# Side-chain changes in a minibinder for a YdhG-like protein

The surface covered by the binder combined exposed methionines and aromatic rings with positively charged side chains, and it ran from a group of strands and loops across to neighbouring helices. It belonged to the target, a YdhG-like domain-containing protein from Bacteroidota. The binder was a 67-residue miniprotein with three helices. Every structure and binding effect described here was computed, not measured.

Target sequence: MSISDYFLKQDEQRRSLMHAMHELIIKNDPTVTAAIGSMMGKEMIIYNDRGAFKYALAAVKDYMSLHLMPIYVDSKLRIRYMELLPGARFQKGCINFKDETAMPLQIVANLISDCSKIDMVAIREDYLKNKKKK

Starting binder sequence: SDDDFDGLDDAAQYLIAKYPEFVAAGGTKEEFMKLAVRILRRAARKNGLSQKDVDEAKDFVEFMISQ

In the starting model, binder Leu8, Ala12, Ala57 and Phe60 gathered around Met40 in a target loop, while binder Asp9 paired with target Lys42. The end of the binder's third helix lay against the target's helices, near Met69, Tyr72 and Tyr127.

Each variant was made from the running best, initially this starting design, and compared with it. All changes refer to binder residues, and they were carried forward only where stated.

## Met64→Ile and Gln67→Lys

Predicted binding after Met64→Ile and Gln67→Lys was far weaker. Binder Met64 had rested against target Met69 and Tyr72, with a backbone hydrogen bond to the latter, and binder Gln67 had touched target Tyr72 and Val73. The variant could not be placed reliably on the target. Isoleucine branches at its β-carbon, next to the backbone, which can be awkward in a helix, and lysine would bring charge to a largely nonpolar patch. Either change could have been responsible.

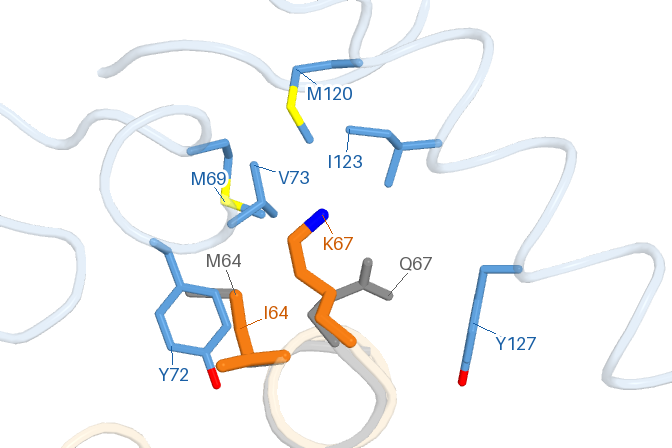
Met64→Ile and Gln67→Lys are superimposed on the earlier pose, with old side chains in gray, new ones in orange and target residues, including Met69, Tyr72 and Val73, in blue. Throughout, dashed lines are the polar contacts of just the one model drawn; the text goes by what most predictions agree on, which may be fewer bonds.

## Phe63→Ile

For this binder, Phe63→Ile greatly hindered predicted binding. The ring had projected from the third helix toward target Met69, Met120, Arg124 and Tyr127, whereas isoleucine gave no dependable model of the complex. Hydrophobic character alone was apparently insufficient here, which suggested that shape mattered.

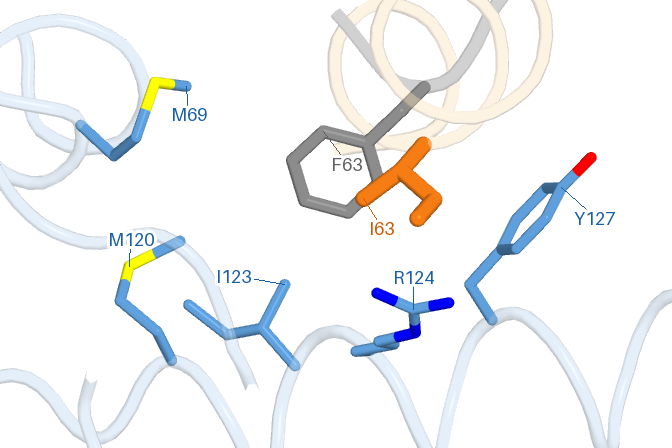
Phe63→Ile is shown beside target Met69, Met120, Ile123, Arg124 and Tyr127.

## Phe63→Val

Phe63→Val appeared, in the prediction, to hurt binding severely. Again a ring seated against the target's helices gave way to an uncertain binding arrangement. Valine and isoleucine are both β-branched and shorter than phenylalanine, so they may have shared a problem of reach or of fit within the helix.

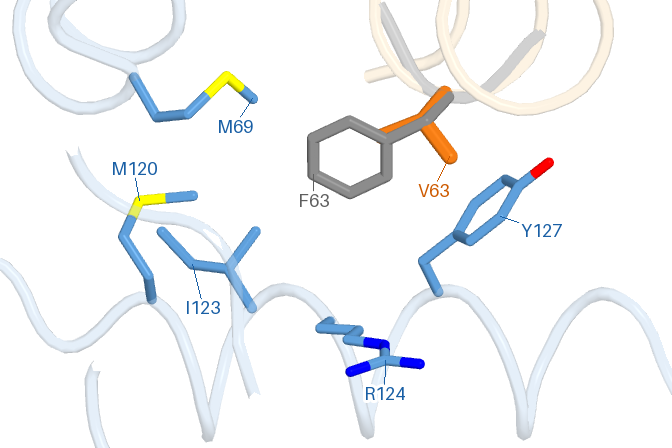
Phe63→Val is overlaid on the earlier pose near target Met69, Met120, Arg124 and Tyr127.

## Asp9→Ala

The next change, Asp9→Ala, greatly harmed modelled binding to the target. This aspartate in the first helix had formed a salt bridge with target Lys42, and the alanine variant had no well-defined position on the target. A methyl group can neither pair with a charge nor reach far, so the change probably removed an interaction without supplying another.

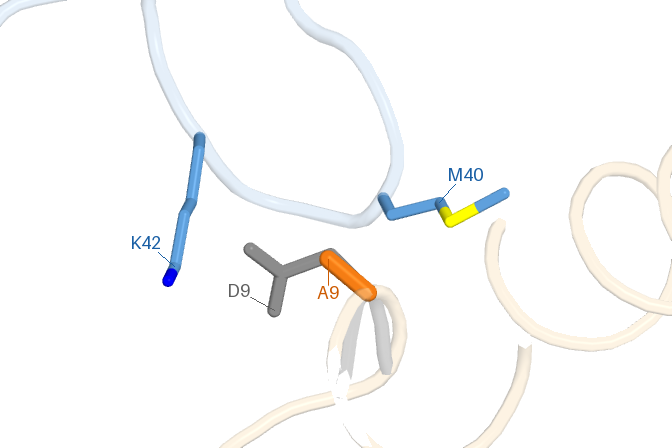
Asp9→Ala is superimposed on the earlier pose beside target Met40 and Lys42.

## Asp9→Trp and Asn47→His

The computed verdict on Asp9→Trp with Asn47→His was beneficial, and this variant became the running best. Tryptophan gave up the salt bridge but lay against target Met39, Met40, Lys42, Met44 and His67, and it hydrogen-bonded to the backbone of Met39. Binder Ala12 lost contact with target Met40. Position 47, in the binder's second helix, made no persistent target contact before or after.

Flexible methionine side chains mould well around a broad indole ring, making tryptophan the likelier source of the gain, although neither change was tested alone.

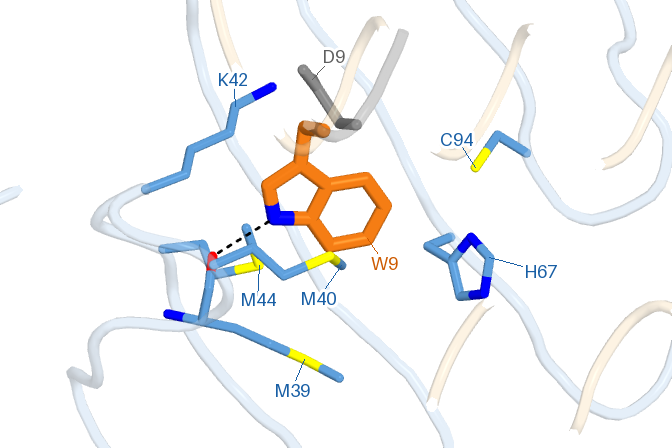
Asp9→Trp is shown among target Met39, Met40, Lys42, Met44 and His67.

## Gly7→Asp and Asp53→Asn

Binding after Gly7→Asp and Asp53→Asn was predicted to be stronger, and both changes were carried forward. In a binder loop where glycine had made no lasting contact, Asp7 formed a salt bridge with target Lys42, giving that lysine an acidic partner again. In the third helix, Asn53 still touched target Met40 but lacked the aspartate's hydrogen bond to the backbone of target Gly41. The new charge pair offered a plausible explanation, though the two contributions could not be separated.

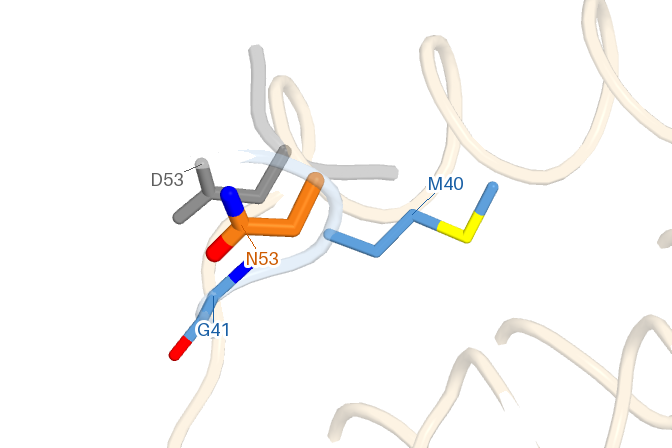
Asp53→Asn is shown next to target Met40 and Gly41.

## Met64→Leu

For this binder, Met64→Leu helped predicted binding and entered the running best. Leucine preserved the packing against target Met69 and Tyr72, though the backbone hydrogen bond disappeared. Further contacts arose on the binder's first helix: Asp10 hydrogen-bonded to target Gln91, while Gln13 met target Lys92 and bonded to the backbone of target Cys94.

Leucine suits a helix better than the isoleucine tried earlier and is less flexible than methionine. It may have seated the binder in a way that benefited other parts of the interface.

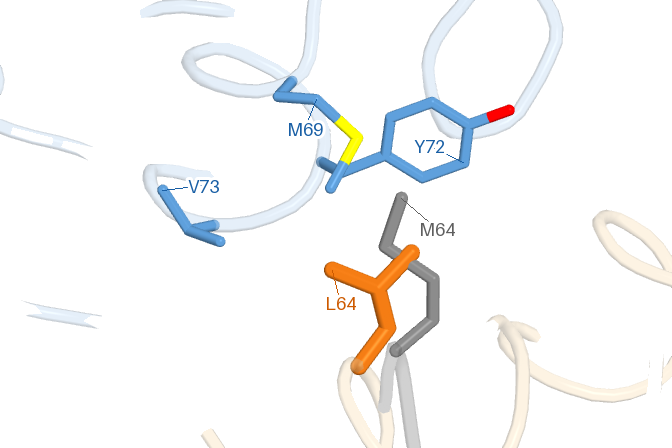
Met64→Leu is shown with target Met69, Tyr72 and Val73.

## Asp3→Glu

Asp3→Glu seemed about neutral for computed binding and was not retained. Neither residue made sustained contact with the target from this loop near the binder's amino terminus. Lengthening the side chain while keeping its charge presumably left the interface undisturbed.

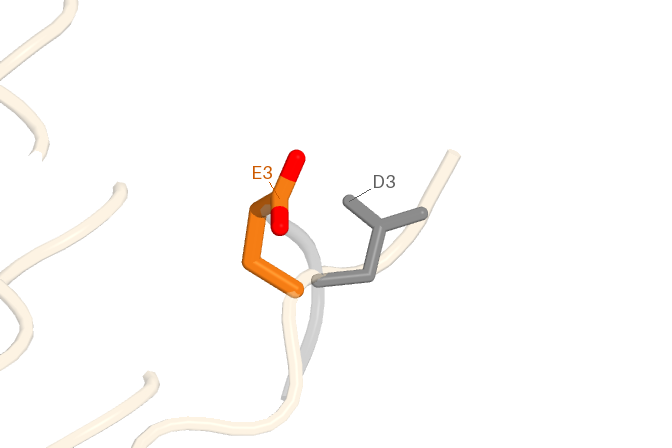
Asp3→Glu is shown with no target residue near enough to be drawn.

## Asn53→Thr

Next came Asn53→Thr, which sharply reduced predicted binding. Threonine touched target Met40 as asparagine had, but the binder shifted, and its Phe60 lost contact with target Met39. A β-branched residue may have disturbed the seating of the third helix, although the local contacts alone did not explain so large a loss.

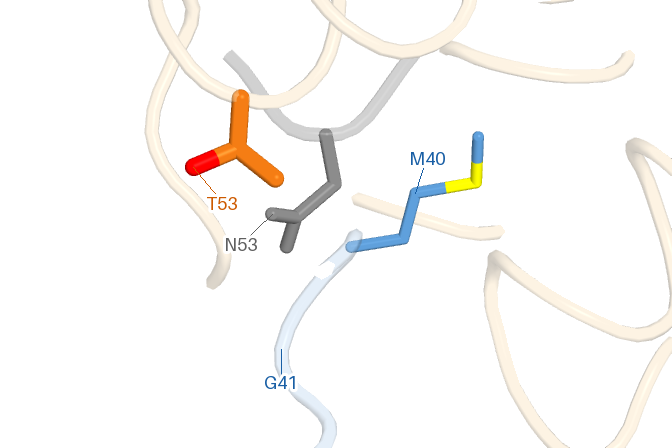
Asn53→Thr is shown beside target Met40 and Gly41.

## Glu56→Met

The prediction for Glu56→Met was strongly detrimental. From the third helix, glutamate had both leaned against target Met40 and hydrogen-bonded to its backbone. With methionine, no trustworthy complex emerged. Methionine is a poor hydrogen-bond acceptor, so the change probably removed a polar anchor that nonpolar packing could not replace.

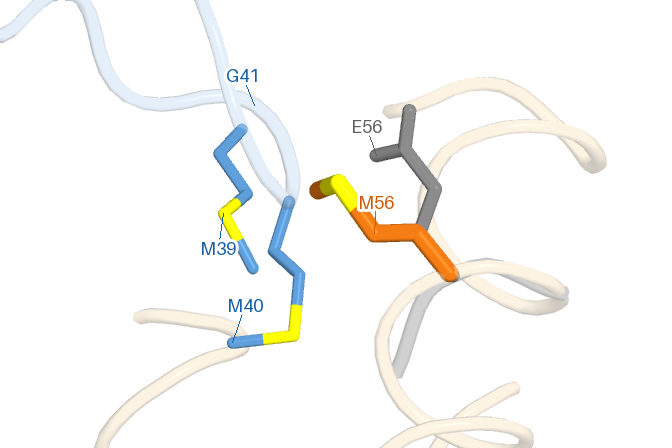
Glu56→Met is overlaid on the earlier pose near target Met39, Met40 and Gly41.

## Leu8→Phe and Leu49→Phe

Modelled binding after Leu8→Phe and Leu49→Phe was much weaker. Binder Leu8, in the first helix, had pressed against target Met40, while binder Leu49, in a loop, had only grazed target Met40 and Gly41. The variant's placement was uncertain. The larger rings might have crowded the target loop or disrupted the binder's own packing, but neither could be blamed individually.

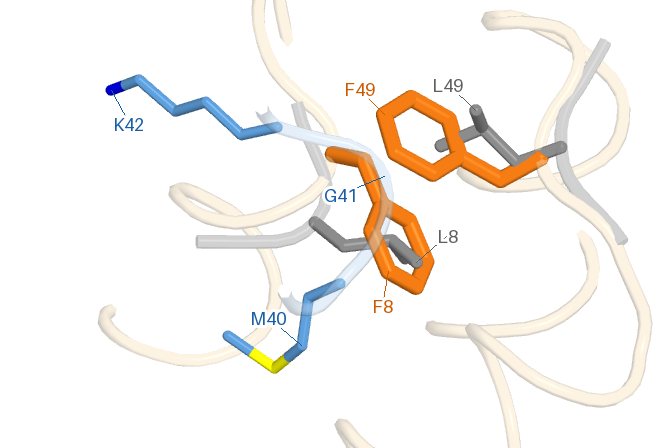
Leu8→Phe and Leu49→Phe are superimposed on the earlier pose around target Met40, Gly41 and Lys42.

## Asp7→Gln and Glu56→Asn

Together, Asp7→Gln and Glu56→Asn greatly hindered expected binding. Binder Asp7 had paired with target Lys42, and binder Glu56 had held the backbone of target Met40. With neutral amides in their place, the complex could not be modelled convincingly. Glutamine cannot form a salt bridge, and asparagine is shorter than glutamate, so either interaction or both may have failed.

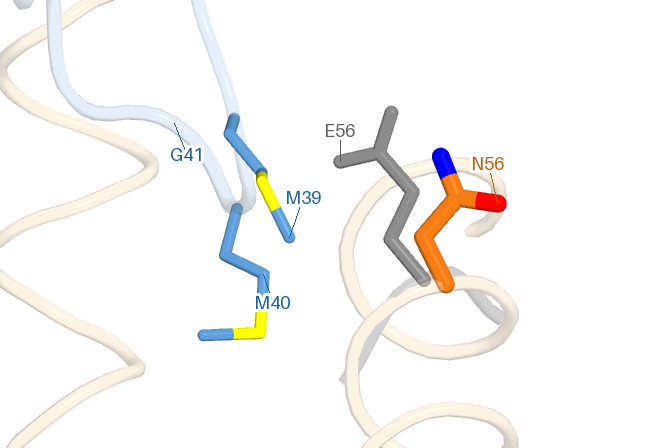
Glu56→Asn is overlaid on the earlier pose beside target Met39, Met40 and Gly41.

## Gln13→Phe

Gln13→Phe appeared to hurt predicted binding severely. From the first helix, glutamine had touched target Tyr72 and hydrogen-bonded to target Gln91 and the backbone of Lys92, Gly93 and Cys94. The variant adopted a different pose, with phenylalanine against target Ala52, Phe53, Met69, Met120 and Arg124. A phenyl ring cannot reproduce those hydrogen bonds, and the nonpolar contacts it found elsewhere apparently did not compensate.

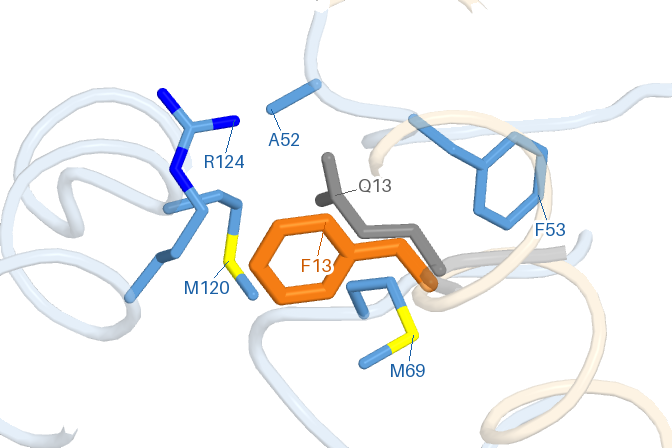
Gln13→Phe is shown with the old binder superimposed on the new pose, near target Ala52, Phe53, Met69, Met120 and Arg124.

## Gln13→Asp

Another change at this position, Gln13→Asp, helped predicted binding to the target and was carried forward. Aspartate kept the hydrogen bonds to the backbone of target Lys92 and Gly93 and added one to target Tyr72, while losing those to Gln91 and Cys94. Binder Ala17 now touched target Lys92, although binder Lys29 came close to the like charge of target Lys134.

A short carboxylate is well suited to accepting hydrogen bonds from backbone amides in a loop. That fit, perhaps aided by the positive charge of target Lys92, may have outweighed the losses.

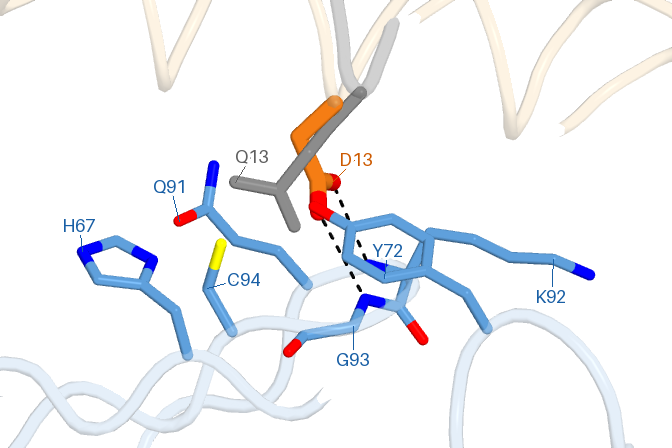
Gln13→Asp is shown with target Tyr72, Gln91, Lys92, Gly93 and Cys94.

## Asp13→Tyr and Glu62→Met

The computed verdict on Asp13→Tyr with Glu62→Met was highly detrimental. Binder Asp13 had been closely engaged with the target loop around Lys92, whereas Glu62, in the binder's third helix, had merely brushed target Tyr127 and Lys131. No reliable arrangement was found for the variant. The earlier phenylalanine result cast suspicion on the ring at position 13, but an effect of the methionine could not be excluded.

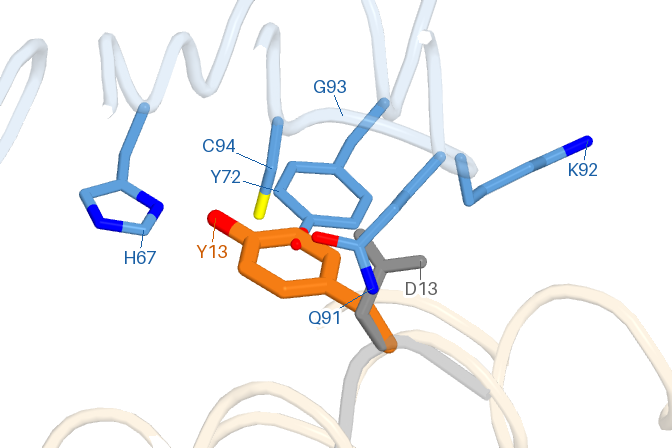
Asp13→Tyr is overlaid on the earlier pose near target Tyr72, Gln91, Lys92, Gly93 and Cys94.

## Trp9→Glu

Binding after Trp9→Glu was predicted to be far weaker. Tryptophan had covered target Met39, Met40, Met44, Phe53 and His67. Of these, glutamate reached only Met40 and His67, though it hydrogen-bonded to the histidine and formed a salt bridge with target Lys42.

Binder Asp7 and Ala12 gained packing, but hydrogen bonds from binder Asp6 to target Tyr63 and from binder Asp10 to target Gln91 vanished, as did the packing of binder Asp13 against target Tyr72. A charge pair here seemed a poor substitute for broad aromatic coverage.

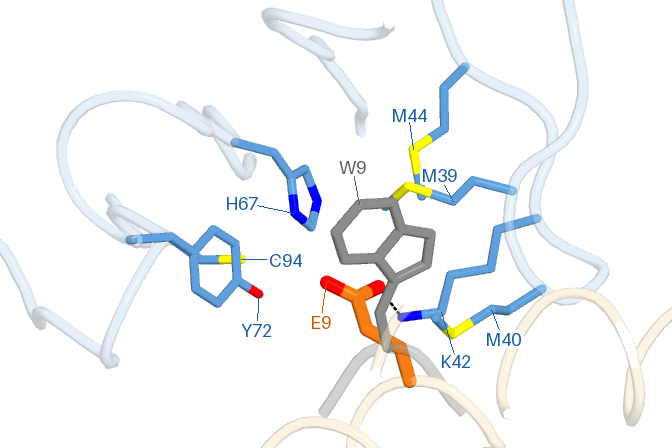
Trp9→Glu is shown among target Met39, Met40, Lys42, Met44 and His67.

## Phe63→Leu

For this binder, Phe63→Leu was roughly neutral in predicted binding, and the running best kept phenylalanine. The ring had contacted target Met69, Met120, Ile123, Arg124 and Tyr127. Leucine touched only Tyr127, while binder Phe60 gained contact with target Phe53.

The full set of ring contacts therefore seemed dispensable in this design. The earlier losses with isoleucine and valine may have reflected β-branching, although those changes were made in the starting design, which might have depended more heavily on this position.

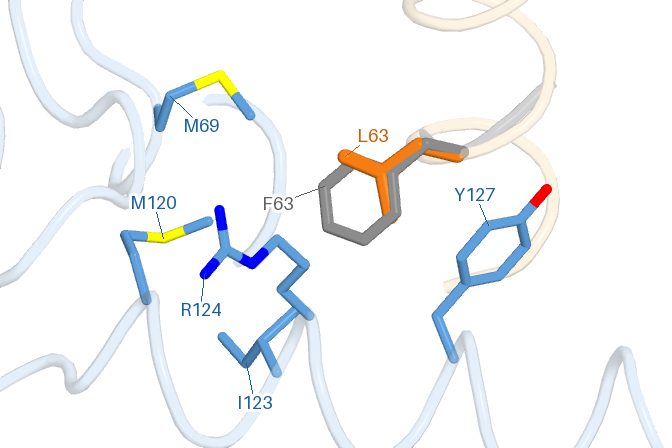
Phe63→Leu is shown beside target Met69, Met120, Ile123, Arg124 and Tyr127.

## Trp9→Glu and Asp13→Phe

Trp9→Glu with Asp13→Phe seemed to hurt modelled binding greatly. Glutamate again exchanged much of tryptophan's packing for polar contacts with target Lys42 and His67. Phenylalanine lay against target His67, Tyr72 and Cys94 without the aspartate's hydrogen bonds. Binder Ala12 regained target Met40, but binder Asp6, Asp10 and Ala17 lost their interactions with target Tyr63, Gln91 and Lys92, respectively. Earlier single changes suggested that both could have contributed, in unknown proportions.

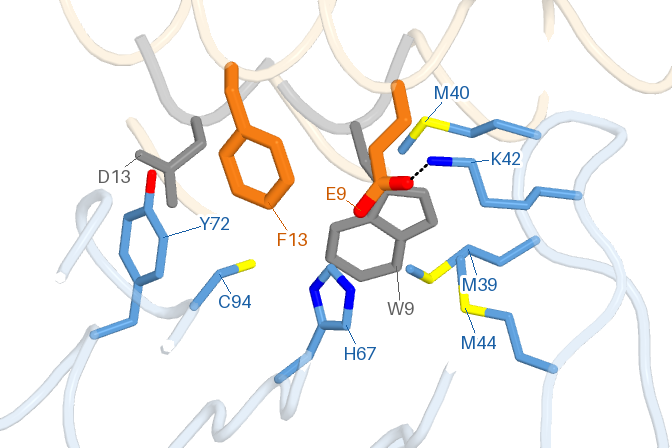
Trp9→Glu and Asp13→Phe are shown with target Met40, Lys42, His67, Tyr72 and Cys94.

## The resulting design

The best design overall was the Gln13→Asp variant, which also carried Gly7→Asp, Asp9→Trp, Asn47→His, Asp53→Asn and Met64→Leu. Its predicted binding was far better than that of the starting design, and its interface was modelled with confidence.

Final binder sequence: SDDDFDDLWDAADYLIAKYPEFVAAGGTKEEFMKLAVRILRRAARKHGLSQKNVDEAKDFVEFLISQ

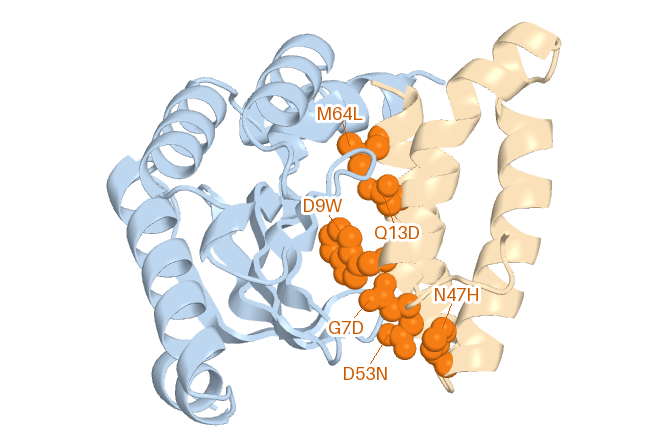
The whole final complex is shown with the target in pale blue, the binder in pale orange and side chains that differ from the start as orange spheres.

## What the target favoured

On the binder's first helix, the predictions favoured two distinct chemistries: a large aromatic at position 9 to cover the target's methionine-rich patch, and a small, acidic hydrogen-bond acceptor at position 13 to meet target Tyr72 and the backbone of Lys92 and Gly93. Acidic residues at binder positions 7 and 56 appeared to suit target Lys42 and the Met40 backbone, respectively, although position 7 was never changed alone.

On the third helix, the predictions favoured leucine at position 64 against target Met69 and Tyr72, and accepted phenylalanine or leucine at position 63. Binder Leu8 and Phe60 supplied further packing around target Met40, but their individual importance was not tested.

The choices to avoid, according to the predictions, were β-branched residues at binder positions 53 and 63, aromatic rings at 13, alanine or glutamate at 9, and methionine in place of the hydrogen-bonding glutamate at 56.